# Side-chain chemistry of a minibinder against S23 ribosomal protein

The helical surface of bacterial S23 ribosomal protein poses a mixed chemical problem. Aromatic and aliphatic side chains lie among hydroxyls and charges, so a binder must cover the greasy patches without stripping polar groups of water and leaving them unpaired.

Target sequence: MNYFKELKVWQKAIDLVTDTYLKSMTFPKEEIYGLTSQIRRSAVSVPSNIAEGCGRKSNKDFSNFLGIALGSAFEFETQLIICKNIDYINAIDFQKLEEEVHYIQNMIIKLQSTL

Starting minibinder, 65 residues: GIHLDMTREEMVELVKKQIEKLEKEGDDSAKTYRNMLKVIQADPDDPNAQMLLLTIAAITIMVNQ

Predicted structure:
């Protein structure tokens, strides 16, 4: 792997995971195996699938894993909207996380278009 | 999925060495890796944290080849 842009999108995805863990720490305890676990899972899946794609030898395989990562990023955003709607995340934190995941979605889409 | 022939302790040590390398290079991403490692180590039974560790370790190996 020698693609600087792929490493950059991976680093941004890791930042999303870190922020997701920090913000979900305050979710109600009854969500620990529910929405807390689900949003953490979708967040972690983004950099995990980028990393798996980076380890593949063909552009087709890489693009397929980027597609899975993109799906996870949209799933994350859906869960984030739910968290905002039920007041688990305030408006300021929601805006920050939404900007982060939108940036990642756009980077993945652009990277896919080059393959 | 990602598969590494490494124990959890070996992966944690690999990531710690990467953090030291990034700090020596003045790379600000070292702080992100440090904070993330704290998240990973806070609950060893969290399967999402286990996947995150595997992901970071795999990337660390790839970028150092």
């Amino acid at each position: 792997m020698n693609y600087f842009k792929e490493l950059k999108v991976w680093q941004k995805a890791i930042d999303l995971v870190t922020d997701t863990y920090l913000k979900s720490m305050t979710f109600p305890k009854e969500e620990i195996y529910g929405l807390t676990s689900q949003i953490r899972r979708s967040a972690v899946s983004v950099p995990s699938n980028i990393a798996e794609g980076c380890g593949r030898k063909s552009n087709k395989d890489f693009s397929n894993f980027l597609g899975i990562a993109l799906g996870s990023a949209f799933e994350f955003e859906t869960q984030l909207i739910i968290c905002k709607n039920i007041d688990y995340i305030n408006a300021i934190d929601f805006q920050k996380l939404e900007e982060e995941v939108h940036y990642i979605q756009n980077m993945i889409i652009k990277l896919q278009s080059t393959l | 999925g990602i598969h590494l022939d490494m124990t959890r302790e070996e992966m944690v040590e690999l990531v710690k060495k990467q953090i030291e390398k990034l700090e020596k290079e003045g790379d600000d991403s070292a702080k992100t890796y440090r904070n993330m490692l704290k998240v990973i180590q806070a609950d060893p039974d969290d399967p999402n944290a286990q996947m995150l560790l595997l992901t970071i370790a795999a990337i660390t190996i790839m970028v150092n080849q």

All structures and binding effects here are model predictions, and experiments might show something different. Each variant is compared with the baseline, the best design up to that point, and replacements always refer to the binder.

## The N-terminus and the contact helices

Q: What's the verdict on I2V?

A: Unfavourable, with weaker predicted binding. Ile2, in the binder's N-terminal loop, only grazes target Ser48, Ala51 and Glu52. Valine is one carbon shorter, but the variant cannot be placed reliably on the target, so contacts do not explain the loss.

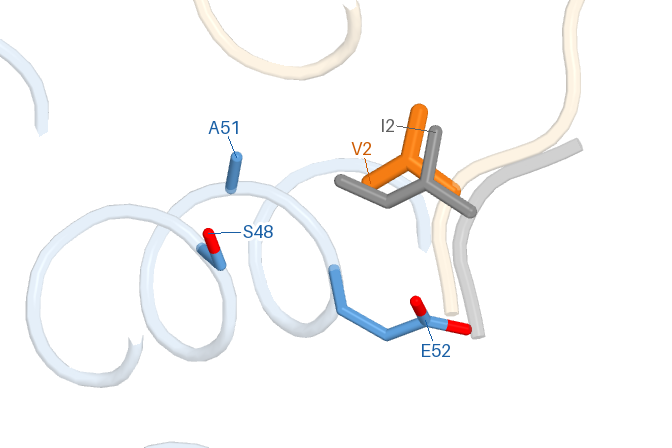
I2V beside target Ser48, Ala51 and Glu52, with the old side chain gray, the new one orange and target residues blue. These views use one predicted model apiece and draw its polar contacts as dashes; the text follows the consensus of the predictions, so the two can differ.

Q: Is G1K with N48G bad news for binding?

A: Yes, predicted binding is far weaker. The backbone of binder Gly1 hydrogen-bonds to target Glu52. Binder Asn48, in helix 3, hydrogen-bonds to the backbone of target Ser37 and rests against target Arg40 and Arg41. Glycine has no side chain to do that work, though either replacement could be responsible, and the variant's placement is uncertain.

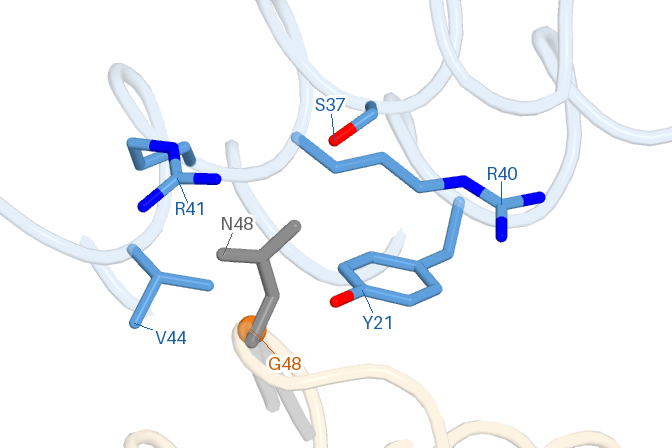
N48G with target Tyr21, Ser37, Arg40, Arg41 and Val44.

Q: If the baseline acquires Y33E and V63F, which way does binding move?

A: Downward, the model predicts. Binder Tyr33, in helix 2, lies against target Trp10, while binder Val63, in helix 3, brushes target Leu7. Neither new residue keeps a stable contact. Trading an aromatic ring for a carboxylate beside tryptophan is a plausible cost, but the two effects are not separated.

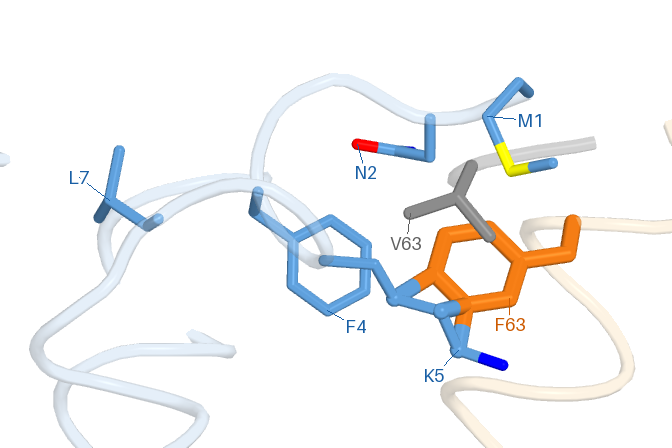
V63F with target Met1, Asn2, Phe4, Lys5 and Leu7.

Q: What's the verdict on S29N?

A: Unfavourable: computed binding weakens. Binder Ser29, in helix 2, hardly reaches target Gln11, whereas asparagine sits against it and forms a hydrogen bond. Meanwhile, binder Met51 loses contact with target Ser48, so the local gain may come at the expense of fit elsewhere.

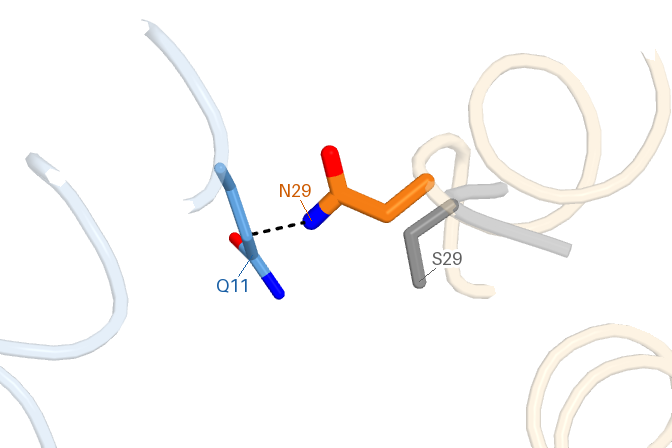
S29N beside target Gln11.

Q: Is T55I bad news for the binder?

A: Yes, predicted binding falls sharply. Binder Thr55, in helix 3, nestles against target Trp10, Pro47 and Ser48 and hydrogen-bonds to that serine. With isoleucine, no dependable complex emerges. It is larger and lacks the hydroxyl, suggesting that this spot needs small size, polarity or both.

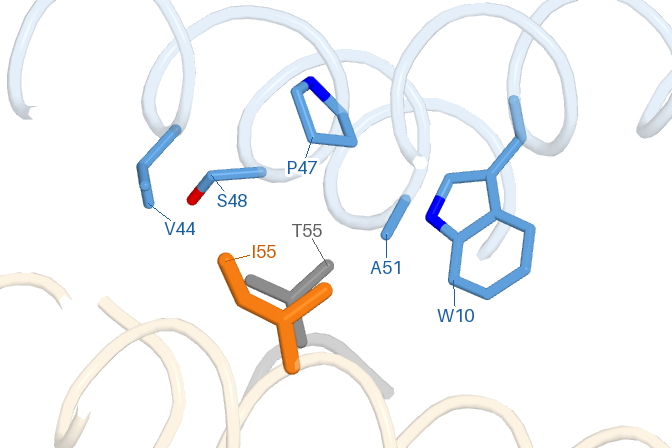
T55I among target Trp10, Val44, Pro47, Ser48 and Ala51.

Q: Suppose the baseline takes G1S and N48D. Where does binding go?

A: Far downward in the prediction, with no well-defined binding position. Aspartate might seem suited to target Arg40 and Arg41, but it cannot donate a hydrogen bond, as binder Asn48 probably does to the backbone of target Ser37. Replacing binder Gly1 could also disturb the bond to target Glu52.

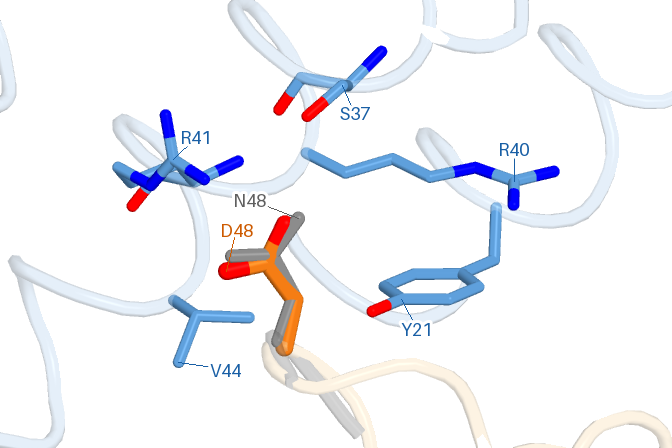
N48D near target Ser37, Arg40 and Arg41.

Q: What's the verdict on I2Y?

A: Unfavourable, with weaker modelled binding. A large ring replaces the isoleucine that skims target Ser48, Ala51 and Glu52, and the resulting complex is too uncertain to interpret. Neither shrinking this side chain to valine nor enlarging it to tyrosine helps.

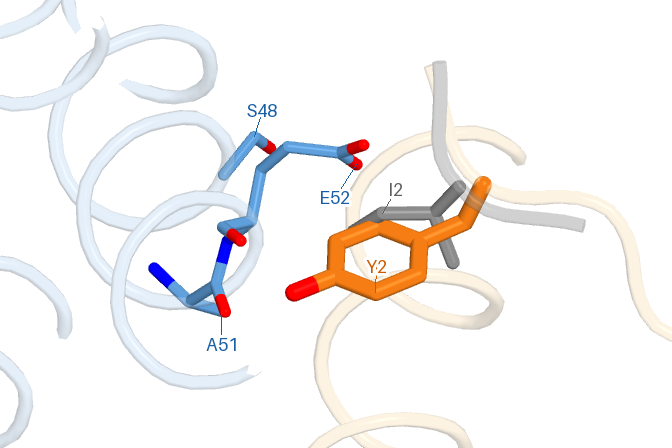
I2Y beside target Ser48, Ala51 and Glu52.

Q: Are N48Q and A49Y together bad news?

A: Yes, expected binding is much weaker, and the variant has no reliable placement. Glutamine keeps the amide of binder Asn48 but extends it, perhaps spoiling its alignment with target Ser37. Next door, binder Ala49 lightly touches target Tyr21, where a tyrosine could cause crowding. Either might account for the loss.

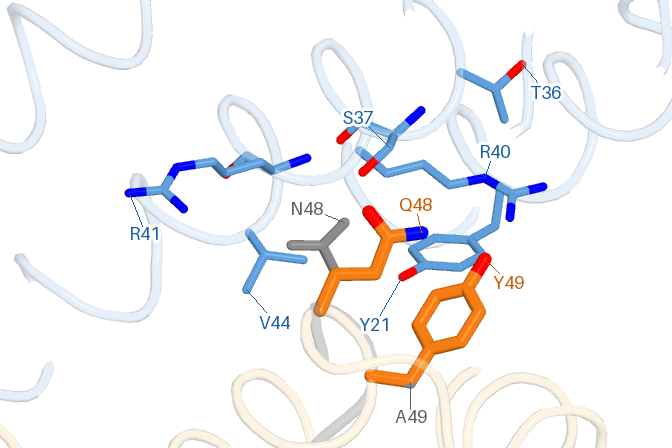
N48Q and A49Y laid onto the earlier design's pose, near target Tyr21, Ser37, Arg40 and Arg41.

Q: If the baseline acquires I2K and T55I, which way does binding move?

A: Steeply downward, by prediction. Lysine brings charge to the loop near target Glu52, and isoleucine removes the hydroxyl that bonds to target Ser48. The new contacts are unresolved, but T55I alone already suffices for a large loss.

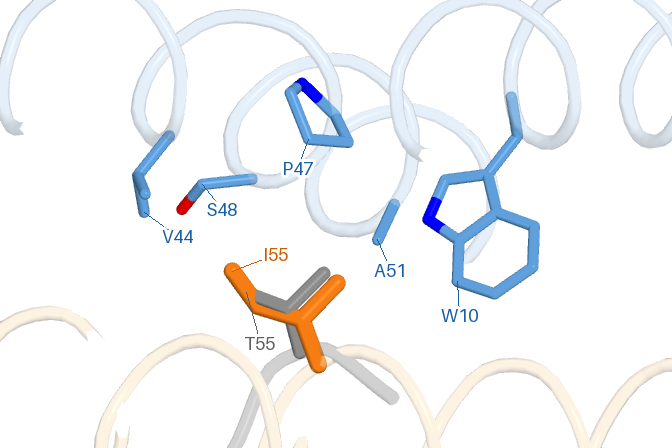
T55I with target Trp10, Pro47 and Ser48.

## Around target Trp10, Tyr21 and Glu52

Q: What's the verdict on I59V?

A: Strongly favourable: predicted binding improves greatly, and I59V joins the baseline. Binder Ile59, in helix 3, contacts target Trp10 and Ala51, and valine keeps the tryptophan contact. No added contact explains the gain. The shorter hydrophobic side chain may simply let the helix settle more comfortably.

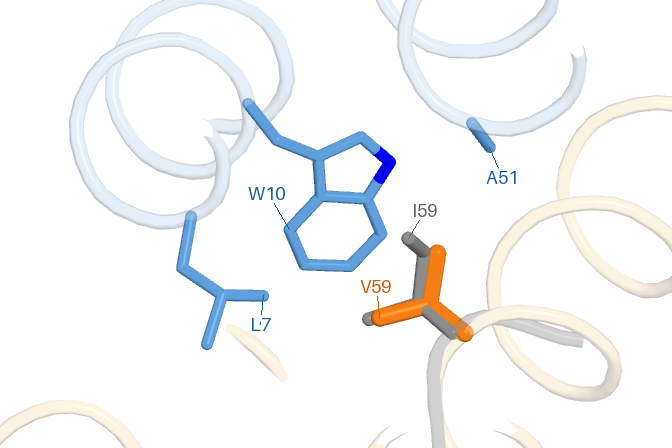
I59V with target Leu7, Trp10 and Ala51.

Q: Is S29N with I56F bad news for binding?

A: Yes, computed binding is far weaker. Binder Asn29 again hydrogen-bonds to target Gln11. In helix 3, binder Phe56 meets target Trp10 and Ile14, just as isoleucine does. The ring may be too bulky there, although S29N is unfavourable alone on the earlier baseline and may share the blame.

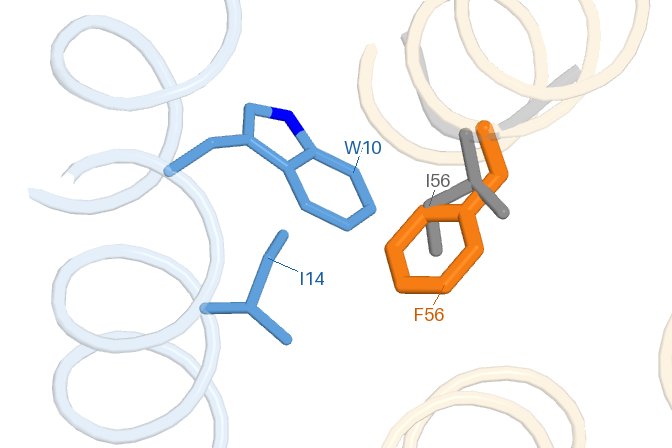
I56F against target Trp10 and Ile14.

Q: Suppose the baseline takes Y33W and D46F. Where does binding go?

A: Far downward, the model predicts. Binder Trp33 preserves the contact with target Trp10. However, binder Asp46, in the loop before helix 3, hydrogen-bonds to target Tyr21, and phenylalanine finds no lasting partner. The backbone bond from binder Ala49 to that tyrosine also disappears, as does binder Asn48's contact with target Arg40. This suggests a disrupted polar network, without isolating D46F.

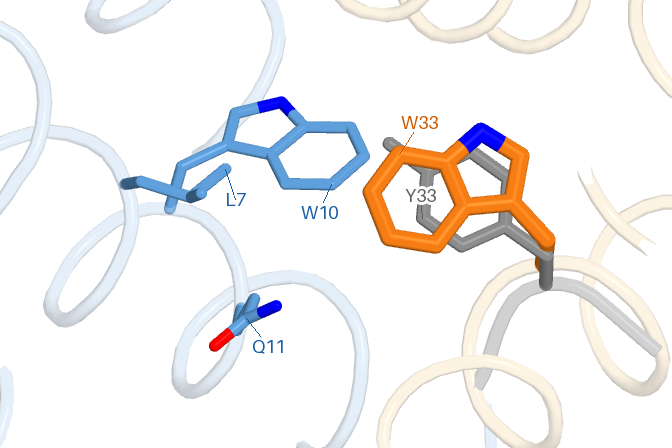
Y33W with target Leu7, Trp10 and Gln11.

Q: What's the verdict on I2K alone?

A: Unfavourable, with weaker predicted binding. Lysine only brushes target Glu52, and binder Gly1 loses its backbone hydrogen bond to that glutamate. Placing opposite charges near each other does not guarantee a salt bridge.

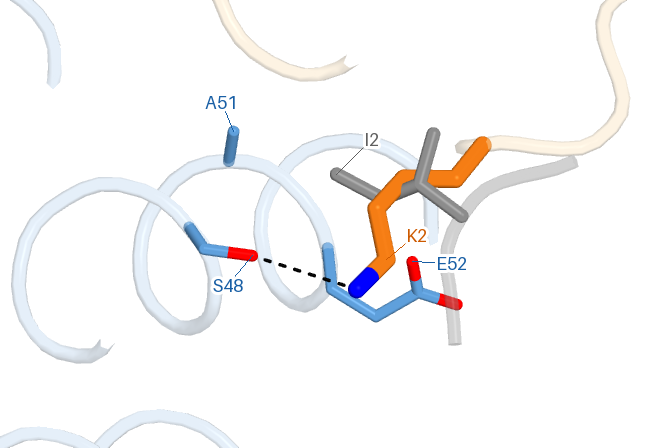
I2K beside target Ser48, Ala51 and Glu52.

Q: Are D43Y and I56V together bad news?

A: No, they are very good news: predicted binding is far stronger, and both enter the baseline. Binder Asp43, a loop residue, has no persistent partner, whereas tyrosine lies against target Tyr21 and Arg40. Binder Val56 keeps target Trp10 but gives up target Ile14. Elsewhere, binder Val39 gains target Thr18, while binder Met36 loses target Val17 and Thr18. New aromatic packing, relief of crowding or both could explain the gain.

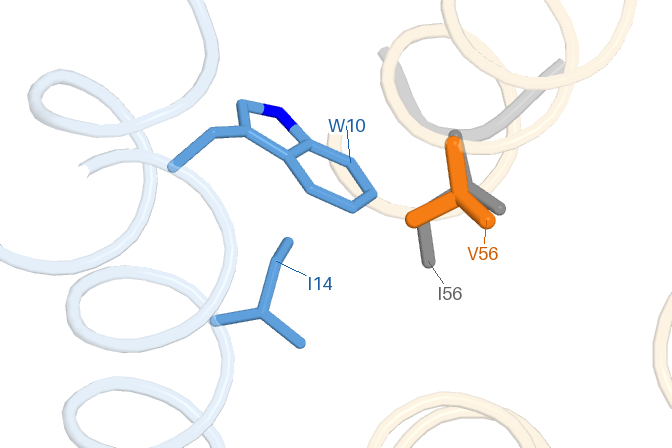
I56V against target Trp10 and Ile14.

## The face of helix 2 and the ends of helix 3

Q: If the baseline acquires M36K, which way does binding move?

A: Sharply downward in the prediction. Binder Met36, in helix 2, leans on target Ile14, and the lysine variant cannot be positioned with confidence. A charge against this hydrophobic side chain would probably lose water without adequate compensation.

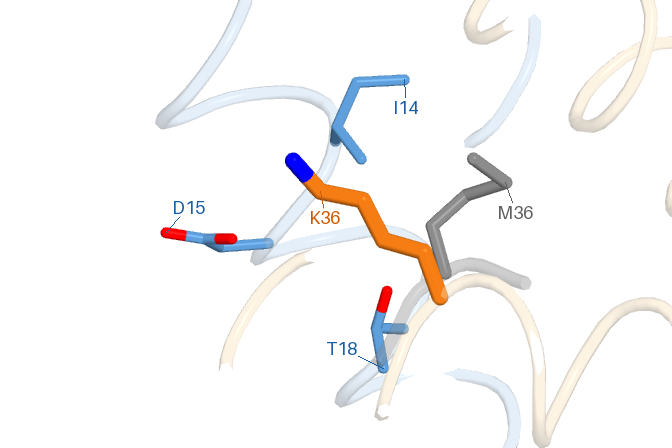
M36K with target Ile14, Asp15 and Thr18.

Q: What's the verdict on V39G?

A: Neutral. Predicted binding is about the same, so the baseline stays. Binder Val39, in helix 2, contacts target Thr18 and Tyr21, while glycine only grazes the tyrosine. New contacts may compensate: binder Thr32 meets target Gln11, binder Ile40 meets target Tyr21, and binder Tyr43 hydrogen-bonds to target Arg40.

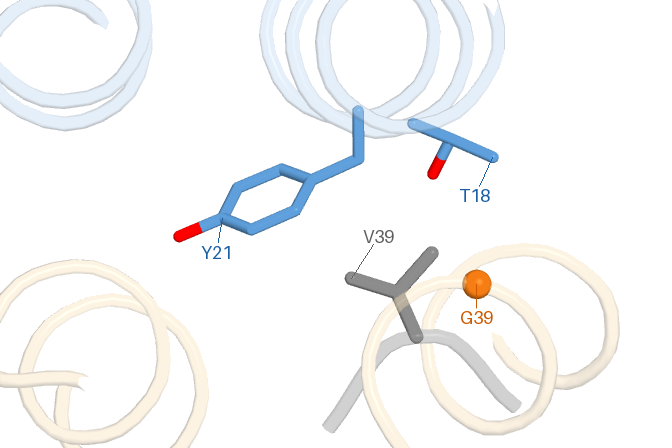
V39G beside target Thr18 and Tyr21.

Q: Is M51K with L54A bad news?

A: No, neither good nor bad: modelled binding hardly changes, and neither replacement is kept. In helix 3, binder Lys51 touches target Val44 as methionine does, presumably through its hydrocarbon stem. Binder position 54 has no consistent target partner as either leucine or alanine.

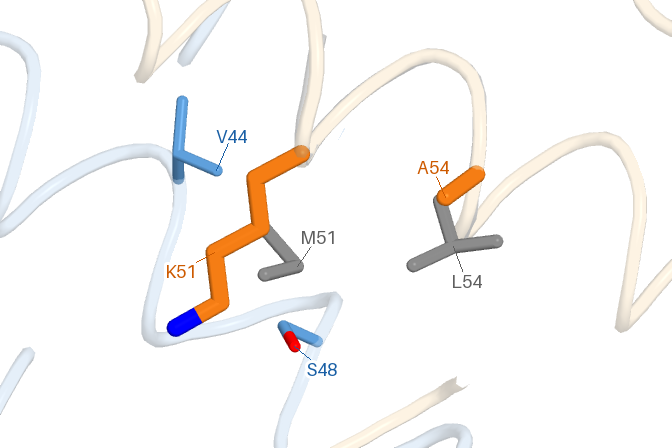
M51K and L54A with target Val44 and Ser48.

Q: Suppose the baseline takes M36A. Where does binding go?

A: Upward, the model predicts, and M36A is carried forward. Methionine's contact with target Ile14 gives way to a light touch on target Ile14 and Thr18. Binder Thr32, Asn35 and Met51 gain contacts with target Gln11, Thr18 and Ser48, respectively, while binder Asp46 and Leu52 lose packing against target Tyr21 and Val44. A small, uncharged residue may let the helices resettle in a way that lysine cannot.

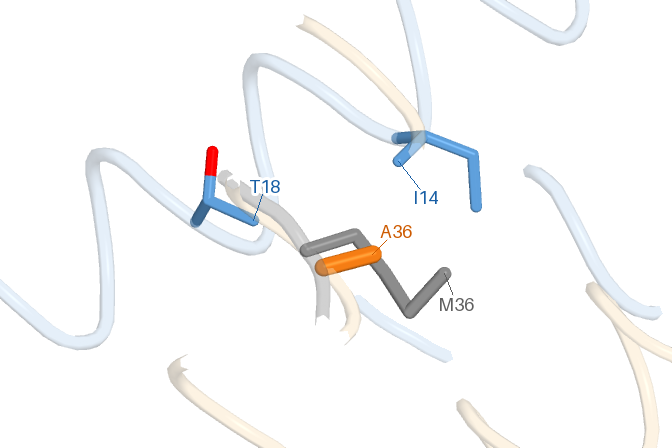
M36A beside target Ile14 and Thr18.

Q: What's the verdict on V63M?

A: Neutral. Computed binding is essentially unchanged, and valine stays. Near the end of binder helix 3, both side chains rest against target Leu7, so methionine's extra length appears to add little.

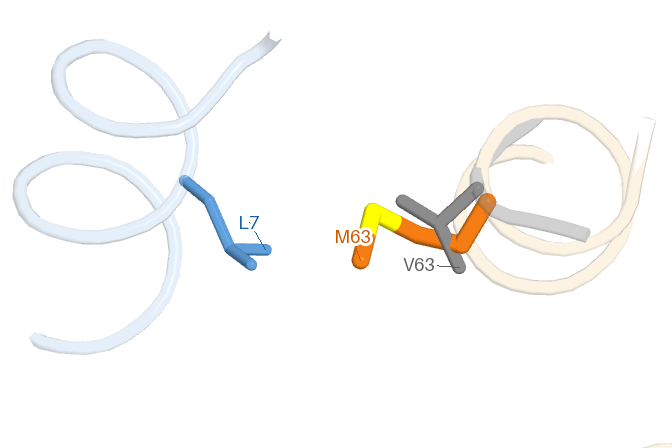
V63M beside target Leu7.

## The whole interface

The best design carries M36A, D43Y, I56V and I59V, and its predicted binding is far stronger than that of the start.

Final sequence: GIHLDMTREEMVELVKKQIEKLEKEGDDSAKTYRNALKVIQAYPDDPNAQMLLLTVAAVTIMVNQ

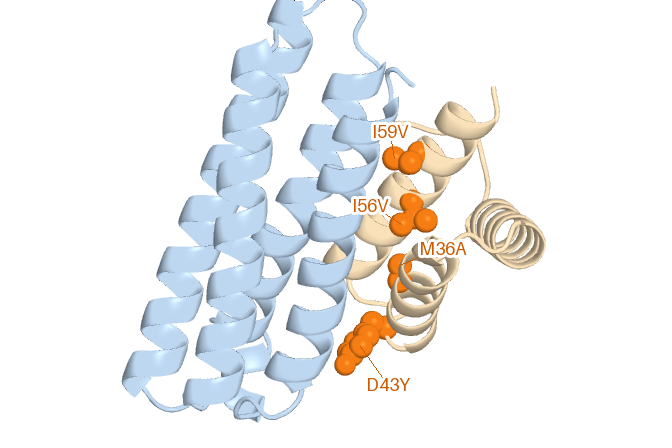
The final complex, with the target pale blue, the binder pale orange and side chains that differ from the start as orange spheres.

The predictions favor compact side chains around target Trp10: valine at binder positions 56 and 59 and threonine at 55, alongside the aromatic Tyr33. Opposite target Ile14, they prefer alanine at binder position 36. Around target Tyr21, Ser37 and Arg40, they favor the ring of binder Tyr43 and the hydrogen bonds of binder Asp46, Asn48 and the Ala49 backbone. Near target Glu52, they favor keeping binder Gly1 and Ile2.

Among these binder positions, single replacements support the preferences at 2, 36, 55 and 59, while the rest depend on paired changes. Positions 39, 51, 54 and 63 tolerate the replacements tried.

On the binder, the predictions argue against lysine at 36, isoleucine at 55 and asparagine at 29. Less directly, they also argue against a bulky ring at 56, an acid at 33, and replacing Asp46 or Asn48. Overall, they favor modest hydrophobic side chains that leave the existing polar contacts room to form.